Designing a nanobody against a DUF2513 domain-containing protein

The target is a DUF2513 domain-containing protein from Bacilli, or possibly one domain of it: MKLNHELERKMMLYIERCEKYDPSGEVLEKLRLDGYQDMEIAYAALKLNEGKLIEFSPSIDAQGHLNTFQTGNLTYKGHSILDNIRDDSVWSKAKEKVGTIFSSVSLSIVAGVAESYIKSKFGI

The starting binder is a nanobody (VHH): QLQLVESGGGLVQPGGSLRLSCEASGFISSSDVMYWYRQAPGKQRELVAFIRSPSNLGYADSVKGRFTISRDNAKNTVYLQMNSLRPEDTAIYYCAKSGGLRGPFPLYWGKGTPVTVSS

This is the structural model for those sequences.
């Protein structure tokens, strides 16, 4: 399964915007309402956790399937990545600059391109 | 075994209304999440609405303002009021319930009730 950066970003945005400390139930439902399938949501959450961008407590059954899905908060690194890609205009520009390899590079690379764009807008 | 049985589907003209019901064969906890999904021919199943409580519910953008989800825990029943129906709403509608200990994943599914919106 390929990692979907639009889904990763949207998940991080929903986690940040949650007004209550228990975001895992609301985040999952919101992503489902956006049309994402449970397997791609779970995969994105697992990979964001492996990258240390979010807290996540998965449970895997004997067949290798995800039993539970509980996200915690964004990590410090997660906030740092999201700060560069939160704004829709910046995100669109970063995607444009990365071009056809967007799905082939890490979210960290896309966020680095976004950071460079942000710096150029403010003369740094 | 918990069973979910949907009813209220049928053929309706564009602009019409239908009320779907989902009756459970057993107790539905106030902490359970109840869902309505739909699947159009050739499409993946998609979440239409969910409800935990009257203050914790949500809708897909495609149905927001037209559909209303509600639940009656005394009757172990969940409803989907569908107004201003469009041809794009044509699908099989499925009721689902979370599994409690397995978190927010729908583990119990009904067999579905077909809805056709057509002239």
């Amino acid at each position: 399964m390929k990692l979907n950066h639009e889904l990763e970003r949207k998940m991080m945005l929903y986690i940040e915007r949650c007004e209550k400390y228990d975001p895992s139930g609301e985040v999952l439902e919101k992503l489902r309402l956006d049309g994402y399938q449970d397997m791609e949501i779970a995969y994105a959450a697992l990979k964001l956790n492996e990258g240390k961008l979010i807290e996540f407590s998965p449970s895997i059954d004997a067949q290798g399937h995800l039993n539970t899905f509980q996200t915690g908060n964004l990590t410090y690194k997660g906030h740092s990545i999201l700060d560069n890609i939160r704004d829709d205009s910046v995100w669109s520009k970063a995607k444009e600059k990365v071009g056809t390899i967007f799905s082939s590079v890490s979210l960290s690379i896309v966020a680095g391109v976004a950071e460079s764009y942000i710096k150029s807008k403010f003369g740094i | 075994q918990l069973q979910l049985v949907e009813s209220g589907g049928g053929l309706v003209q564009p602009g019409g209304s239908l009320r779907l019901s989902c009756e459970a064969s057993g107790f539905i906890s106030s902490s359970d999440v109840m869902y309505w999904y739909r699947q159009a021919p050739g499409k993946q199943r998609e979440l239409v609405a969910f409800i935990r409580s009257p203050s914790n519910l949500g809708y897909a953008d495609s149905v927001k303002g037209r559909f209303t989800i509600s639940r009656d825990n005394a009757k172990n029943t969940v409803y989907l009021q569908m107004n201003s129906l469009r041809p794009e709403d044509t699908a099989i509608y499925y009721c689902a319930k979370s599994g409690g200990l397995r978190g927010p994943f729908p583990l119990y599914w009904g067999k579905g009730t077909p809805v056709t919106v057509s002239s």

The site spans target helices and nearby loops. At the start, binder Y35 in CDR1 hydrogen-bonds to target E29, and binder R52 in CDR2 forms a salt bridge with the same glutamate. Binder L47 and F50 lie against target L33, while binder Q44 and R45 meet target Q37. In CDR3, the backbone of P104 hydrogen-bonds to target R32, and F105 rests on target loop residues N67, T68 and F69.

All structures and binding outcomes here are computed predictions, and none comes from an assay. Numbering runs sequentially along each chain and follows no antibody scheme. Each candidate is made from, and compared with, the best design so far, called the parent sequence. Replacements are always in the binder.

Would you keep the Y35S candidate or drop it? Drop it; predicted binding suffers badly. The tyrosine both leans on target E29 and hydrogen-bonds to it. Serine is probably too short to do either, and the candidate has no reliable placement on the target.

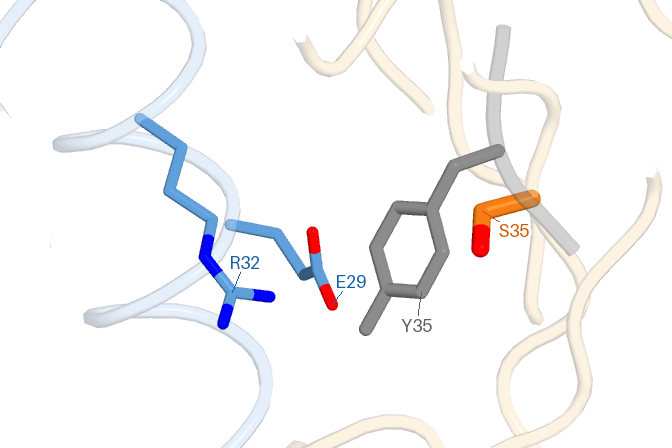
Y35S with target E29 and R32; close-ups show the old side chain in gray, the new one in orange and target residues in blue. In every panel, a dashed line is a polar contact in that particular model; the text follows the consensus of the predictions, so the two can differ.

Does Y35K+R52Y+Y59W disrupt association with the target? Yes, predicted association is severely disrupted. Both polar partners of target E29 are replaced, and a larger ring arrives at CDR2 position 59, which had only grazed target L33. No dependable binding arrangement emerges, and the blame cannot be divided.

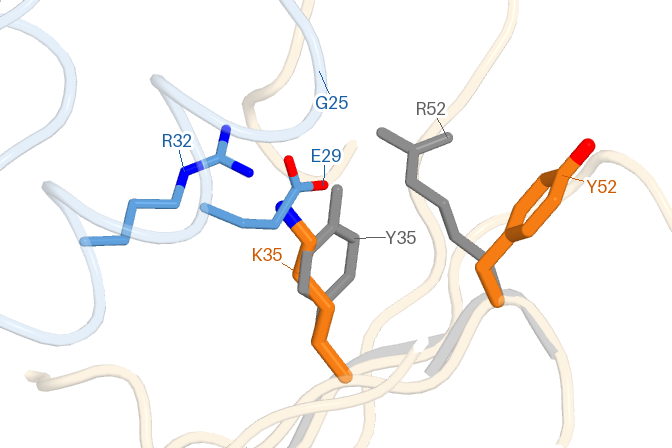
R52Y and Y35K laid onto the parent's pose, with target G25, E29 and R32.

Does the R102W+F105I candidate hold on to the target more tightly? Seemingly yes, by prediction. In CDR3, W102 brushes target N67 and T68 just as arginine did. I105 keeps target N67 but trades T68 and F69 for L28 and L66, plausible partners for an aliphatic side chain. Binder P104 loses its hydrogen bond to target R32, so the contacts do not clearly explain the gain. This becomes the parent sequence.

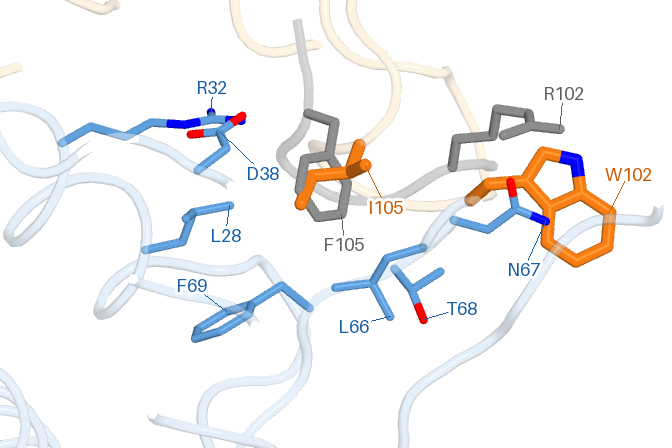
F105I and R102W with target L28, R32 and the L66 to F69 loop.

What is your verdict on G58T: tighter, looser or the same binding? Much looser, as computed. This CDR2 glycine only skims target L33, and with threonine the binder cannot be placed reliably. A branched side chain may crowd the spot or strain a backbone shape that glycine allows.

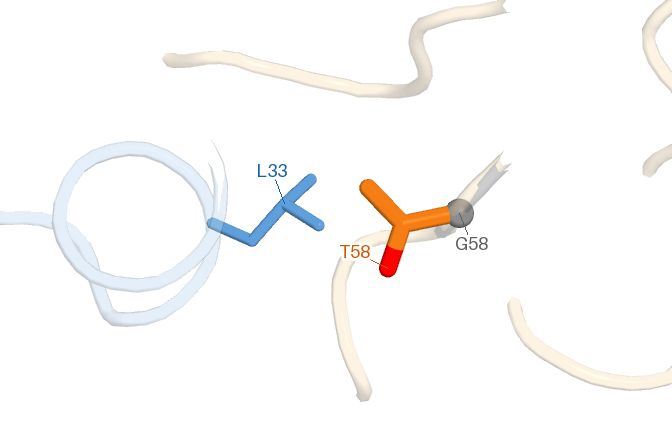
G58T laid onto the parent's pose, with target L33.

Would you keep or drop V33L+Y35F+L107I? Drop it; expected binding falls sharply, leaving no trustworthy pose. Binder V33 and L107 had only glancing contact with target E29 and R32, respectively. Phenylalanine lacks the hydroxyl that bonds Y35 to target E29, a plausible cause, though this candidate does not isolate it.

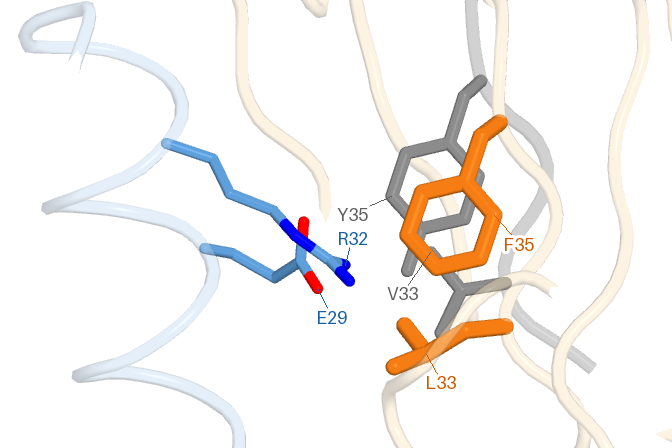
Y35F and V33L with target E29 and R32.

Does L101R+I105F+P106N disrupt association? No, predicted association is promoted. Binder positions 101 and 106 make no lasting target contact before or after. The restored F105 keeps target L28 and L66, gives up N67 and reaches D38, A42 and F69. Binder P104 regains its bond to target R32 and settles against T68 and F69. The ring may fill this pocket better, or its neighbours may reshape CDR3. All three replacements enter the parent sequence.

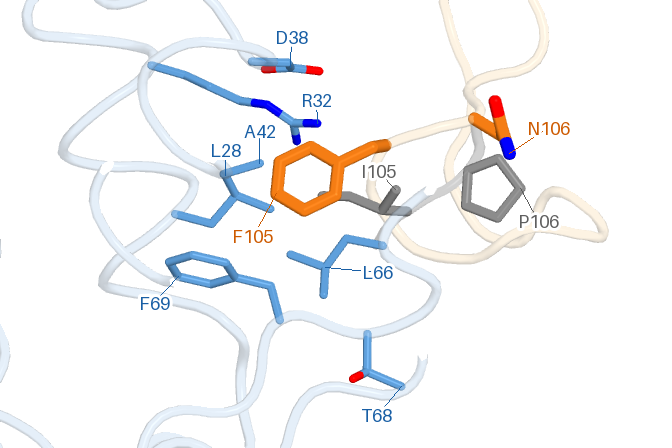
I105F and P106N with target L28, D38, A42, L66 and F69.

Does N56H+F105Y hold on more tightly? Seemingly not; its modelled grip loosens greatly. CDR2 position 56 gains only a faint contact with target K20. Y105 adds a backbone hydrogen bond to target R32 but leaves D38 and A42. Binder Y35 also loses its packing against target E29 and a hydrogen bond it had been making to R32. The added hydroxyl may fit the pocket poorly, although N56H could contribute.

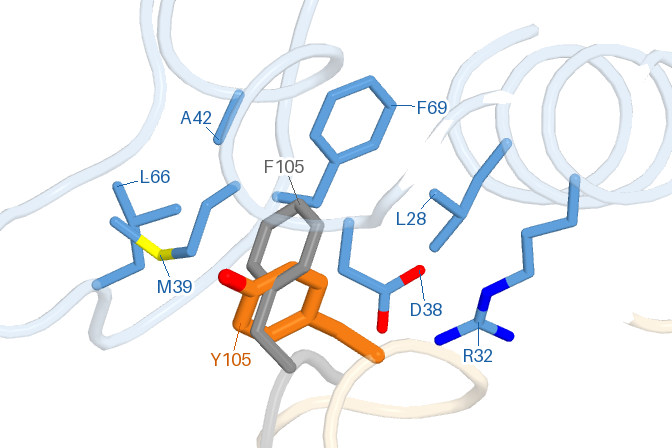
F105Y with target L28, R32, D38, A42, L66 and F69.

Is binding tighter, looser or the same with G58L+F105Y+L107Q? Far looser, the prediction says. Bulk is added beside target L33, the pocket ring gains a hydroxyl, and a leucine near target R32 turns polar. With no credible pose, their effects cannot be separated.

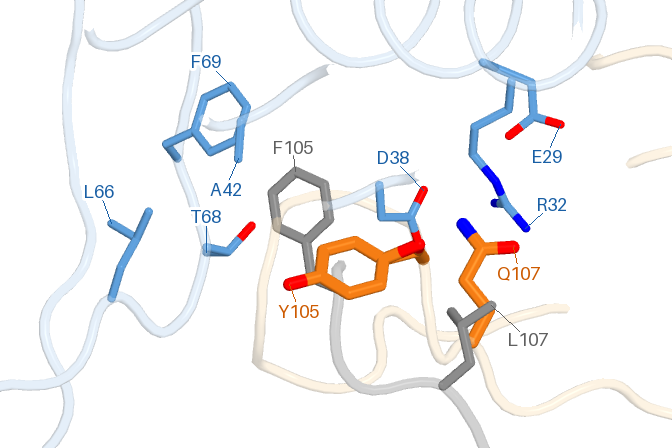
F105Y and L107Q with target R32, D38, A42, L66 and F69.

Would you keep or drop Y35R+G103N+F105Y? Drop it; computed binding suffers heavily, and the binder's placement is uncertain. Y35 had bonded to both target E29 and R32, and an arginine there might repel the latter. Losing the flexible glycine beside target N67 or altering the pocket ring could also hurt.

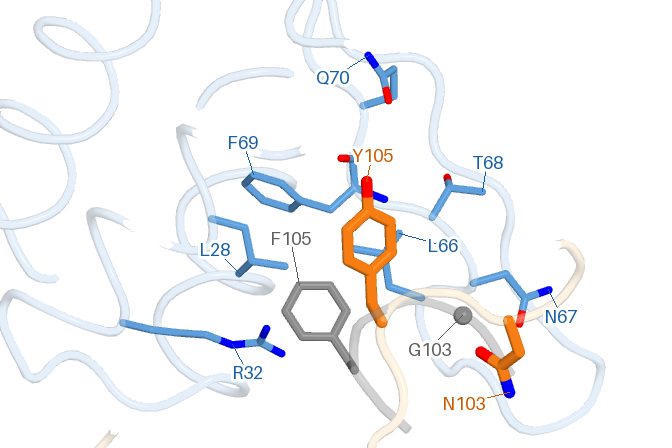
F105Y and G103N laid onto the parent's pose, with target L28, R32 and the L66 to Q70 loop.

Does Y35K+Y59L disrupt association? Yes, it is predicted to do so severely. K35 forms a salt bridge with target E29, but it puts a positive charge near target R32, where tyrosine offered a hydrogen bond. Position 59 still grazes target L33, and binder R45 loses its backbone bond to target Q37. Repulsion may outweigh the new salt bridge, though Y59L is not ruled out.

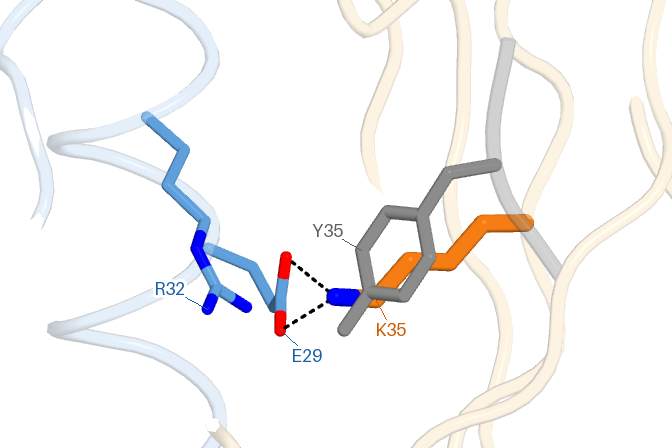
Y35K with target E29 and R32.

Does G58R hold on more tightly? Seemingly not; its predicted grip loosens. Arginine makes fuller contact with target L33 than glycine did, but it also approaches the positive target K30. The like charges probably cost more than the packing earns.

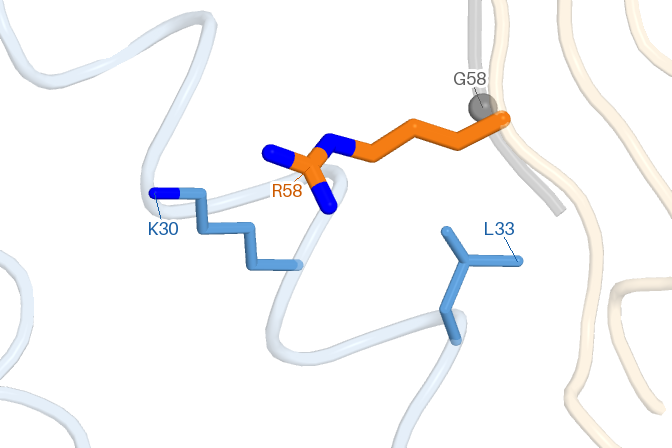
G58R with target K30 and L33.

What is your verdict on F105L: tighter, looser or the same? Looser, as modelled. Leucine lies along target L66, T68 and F69 but misses L28, D38 and A42, and binder P104 comes away from target T68 and F69. Hydrophobicity alone seems insufficient here, since the larger, flat ring reaches both helices and loop.

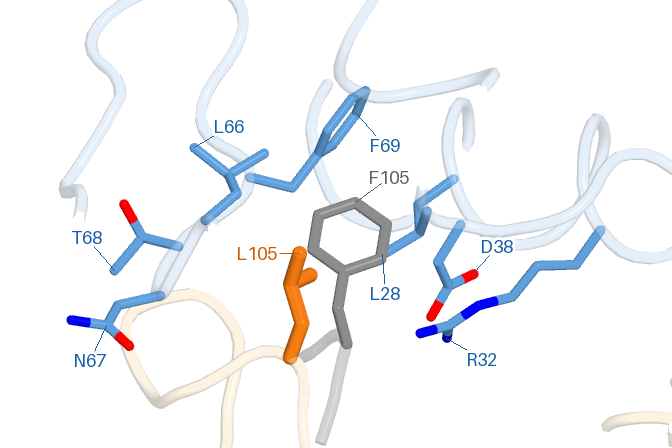
F105L with target L28, D38 and the L66 to F69 loop.

Would you keep or drop F50L+Y59T+W102L? Either way; predicted binding hardly shifts. In CDR2, L50 covers target E29 and L33 as phenylalanine did, and T59 still skims L33. Position 102 loses only a marginal contact with target N67. These rings appear dispensable in this setting, but the parent sequence stays as it is.

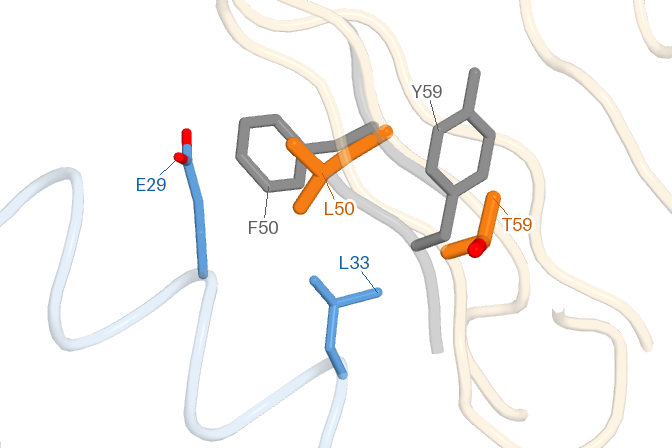
F50L and Y59T with target E29 and L33.

Does Y35E+Y59L+F105H disrupt association? Yes, computed association is greatly weakened, with no reliable pose. Glutamate would face target E29 with a like charge, and histidine is smaller and more polar than the ring it replaces. Either could matter, as could the change beside target L33.

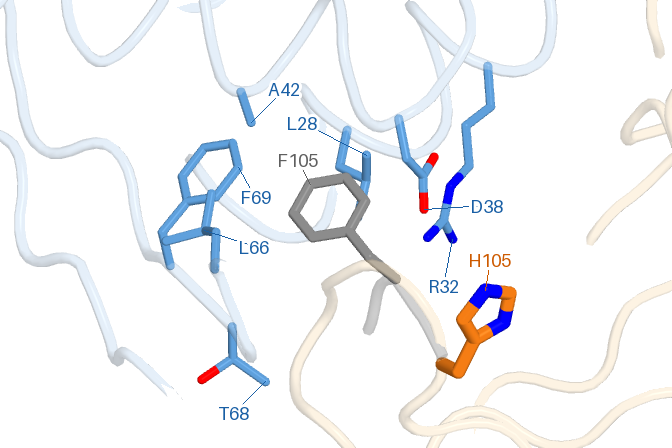
F105H with target L28, D38, A42, L66 and F69.

Does R52E+F105E hold on more tightly? Seemingly not; its expected grip is far looser. R52 has no stable target contact in this parent, and neither does E52. E105 loses the ring's pocket contacts, the binder shifts, and its P104 no longer bonds to target R32. A largely nonpolar pocket bordered by target D38 probably disfavors an acid.

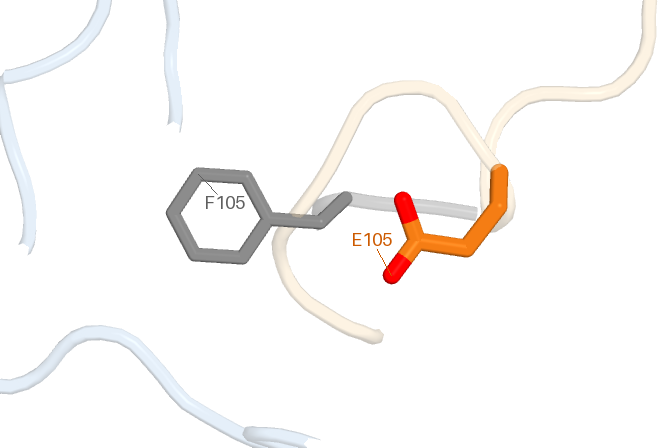
F105E with the parent laid onto the new pose and no target residue close enough to draw.

Is binding tighter, looser or the same with P104S? Tighter, by prediction. Serine gives up proline's packing against target L28, T68 and F69 but keeps the backbone bond to R32. Meanwhile, binder W102 settles on target G25 and E26 and hydrogen-bonds to E29. Removing proline's rigid ring may let CDR3 seat the tryptophan. This becomes the parent sequence.

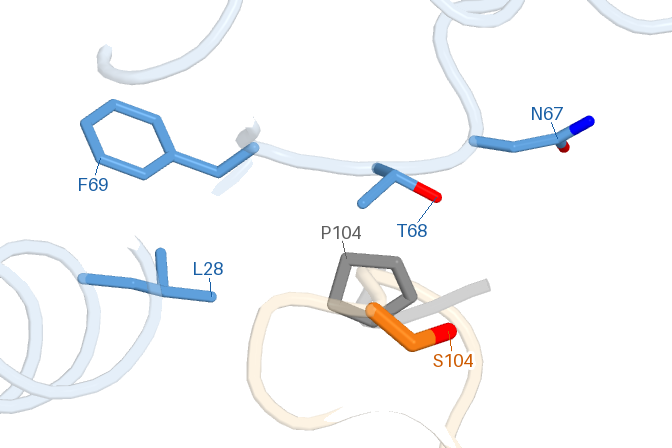
P104S with target L28, N67, T68 and F69.

Would you keep or drop F105R? Drop it; predicted binding suffers greatly. In this parent, F105 nestles among target L28, D38, I41, A42 and L66 to F69, with a backbone bond to N67. Arginine instead lies against target H65 in a shifted pose. Binder W102 loses its packing against target E26 and E29, and binder S104 its bond to target R32. The pocket seems ill suited to a long, charged side chain.

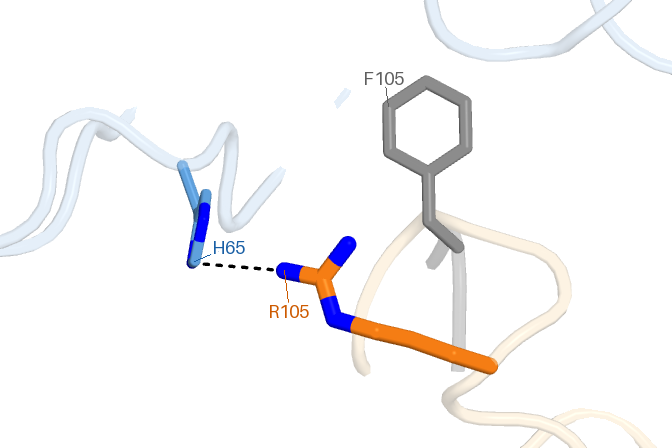
F105R with target H65, the parent laid onto the new pose.

The best design overall carries L101R+R102W+P104S+P106N and is predicted to bind far better than the start, with a confidently modelled interface: QLQLVESGGGLVQPGGSLRLSCEASGFISSSDVMYWYRQAPGKQRELVAFIRSPSNLGYADSVKGRFTISRDNAKNTVYLQMNSLRPEDTAIYYCAKSGGRWGSFNLYWGKGTPVTVSS

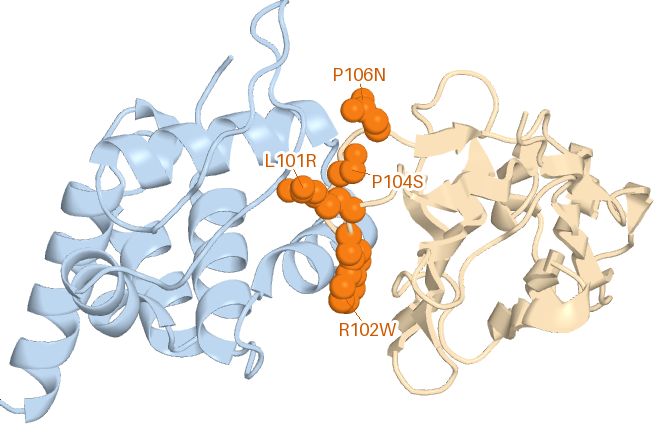
The whole final complex, with the target pale blue, the binder pale orange and side chains that differ from the start as orange spheres.

The predictions favor phenylalanine at binder position 105, between the target's helices and its L66 to F69 loop, and tyrosine at 35, whose neutral hydroxyl can bond to both target E29 and R32. They also favor serine at 104, alongside which binder W102 lies over target G25, E26 and E29. The backbones of binder G103, S104 and F105 bond to target F69, R32 and N67, respectively. Binder Y37, L47 and F50 add support along target E29, R32 and L33, and binder Q44 and R45 hold target Q37. Binder R101 and N106 come with an improved candidate, but their own value is untested.

Binder positions 50 and 59 appear to tolerate leucine and threonine, at least in the combination tried. The predictions argue against adding a side chain at binder G58, replacing Y35, or putting a charged or polar residue at 105. Above all, they disfavor a new charge beside a like charge on the target, even when it brings an extra contact.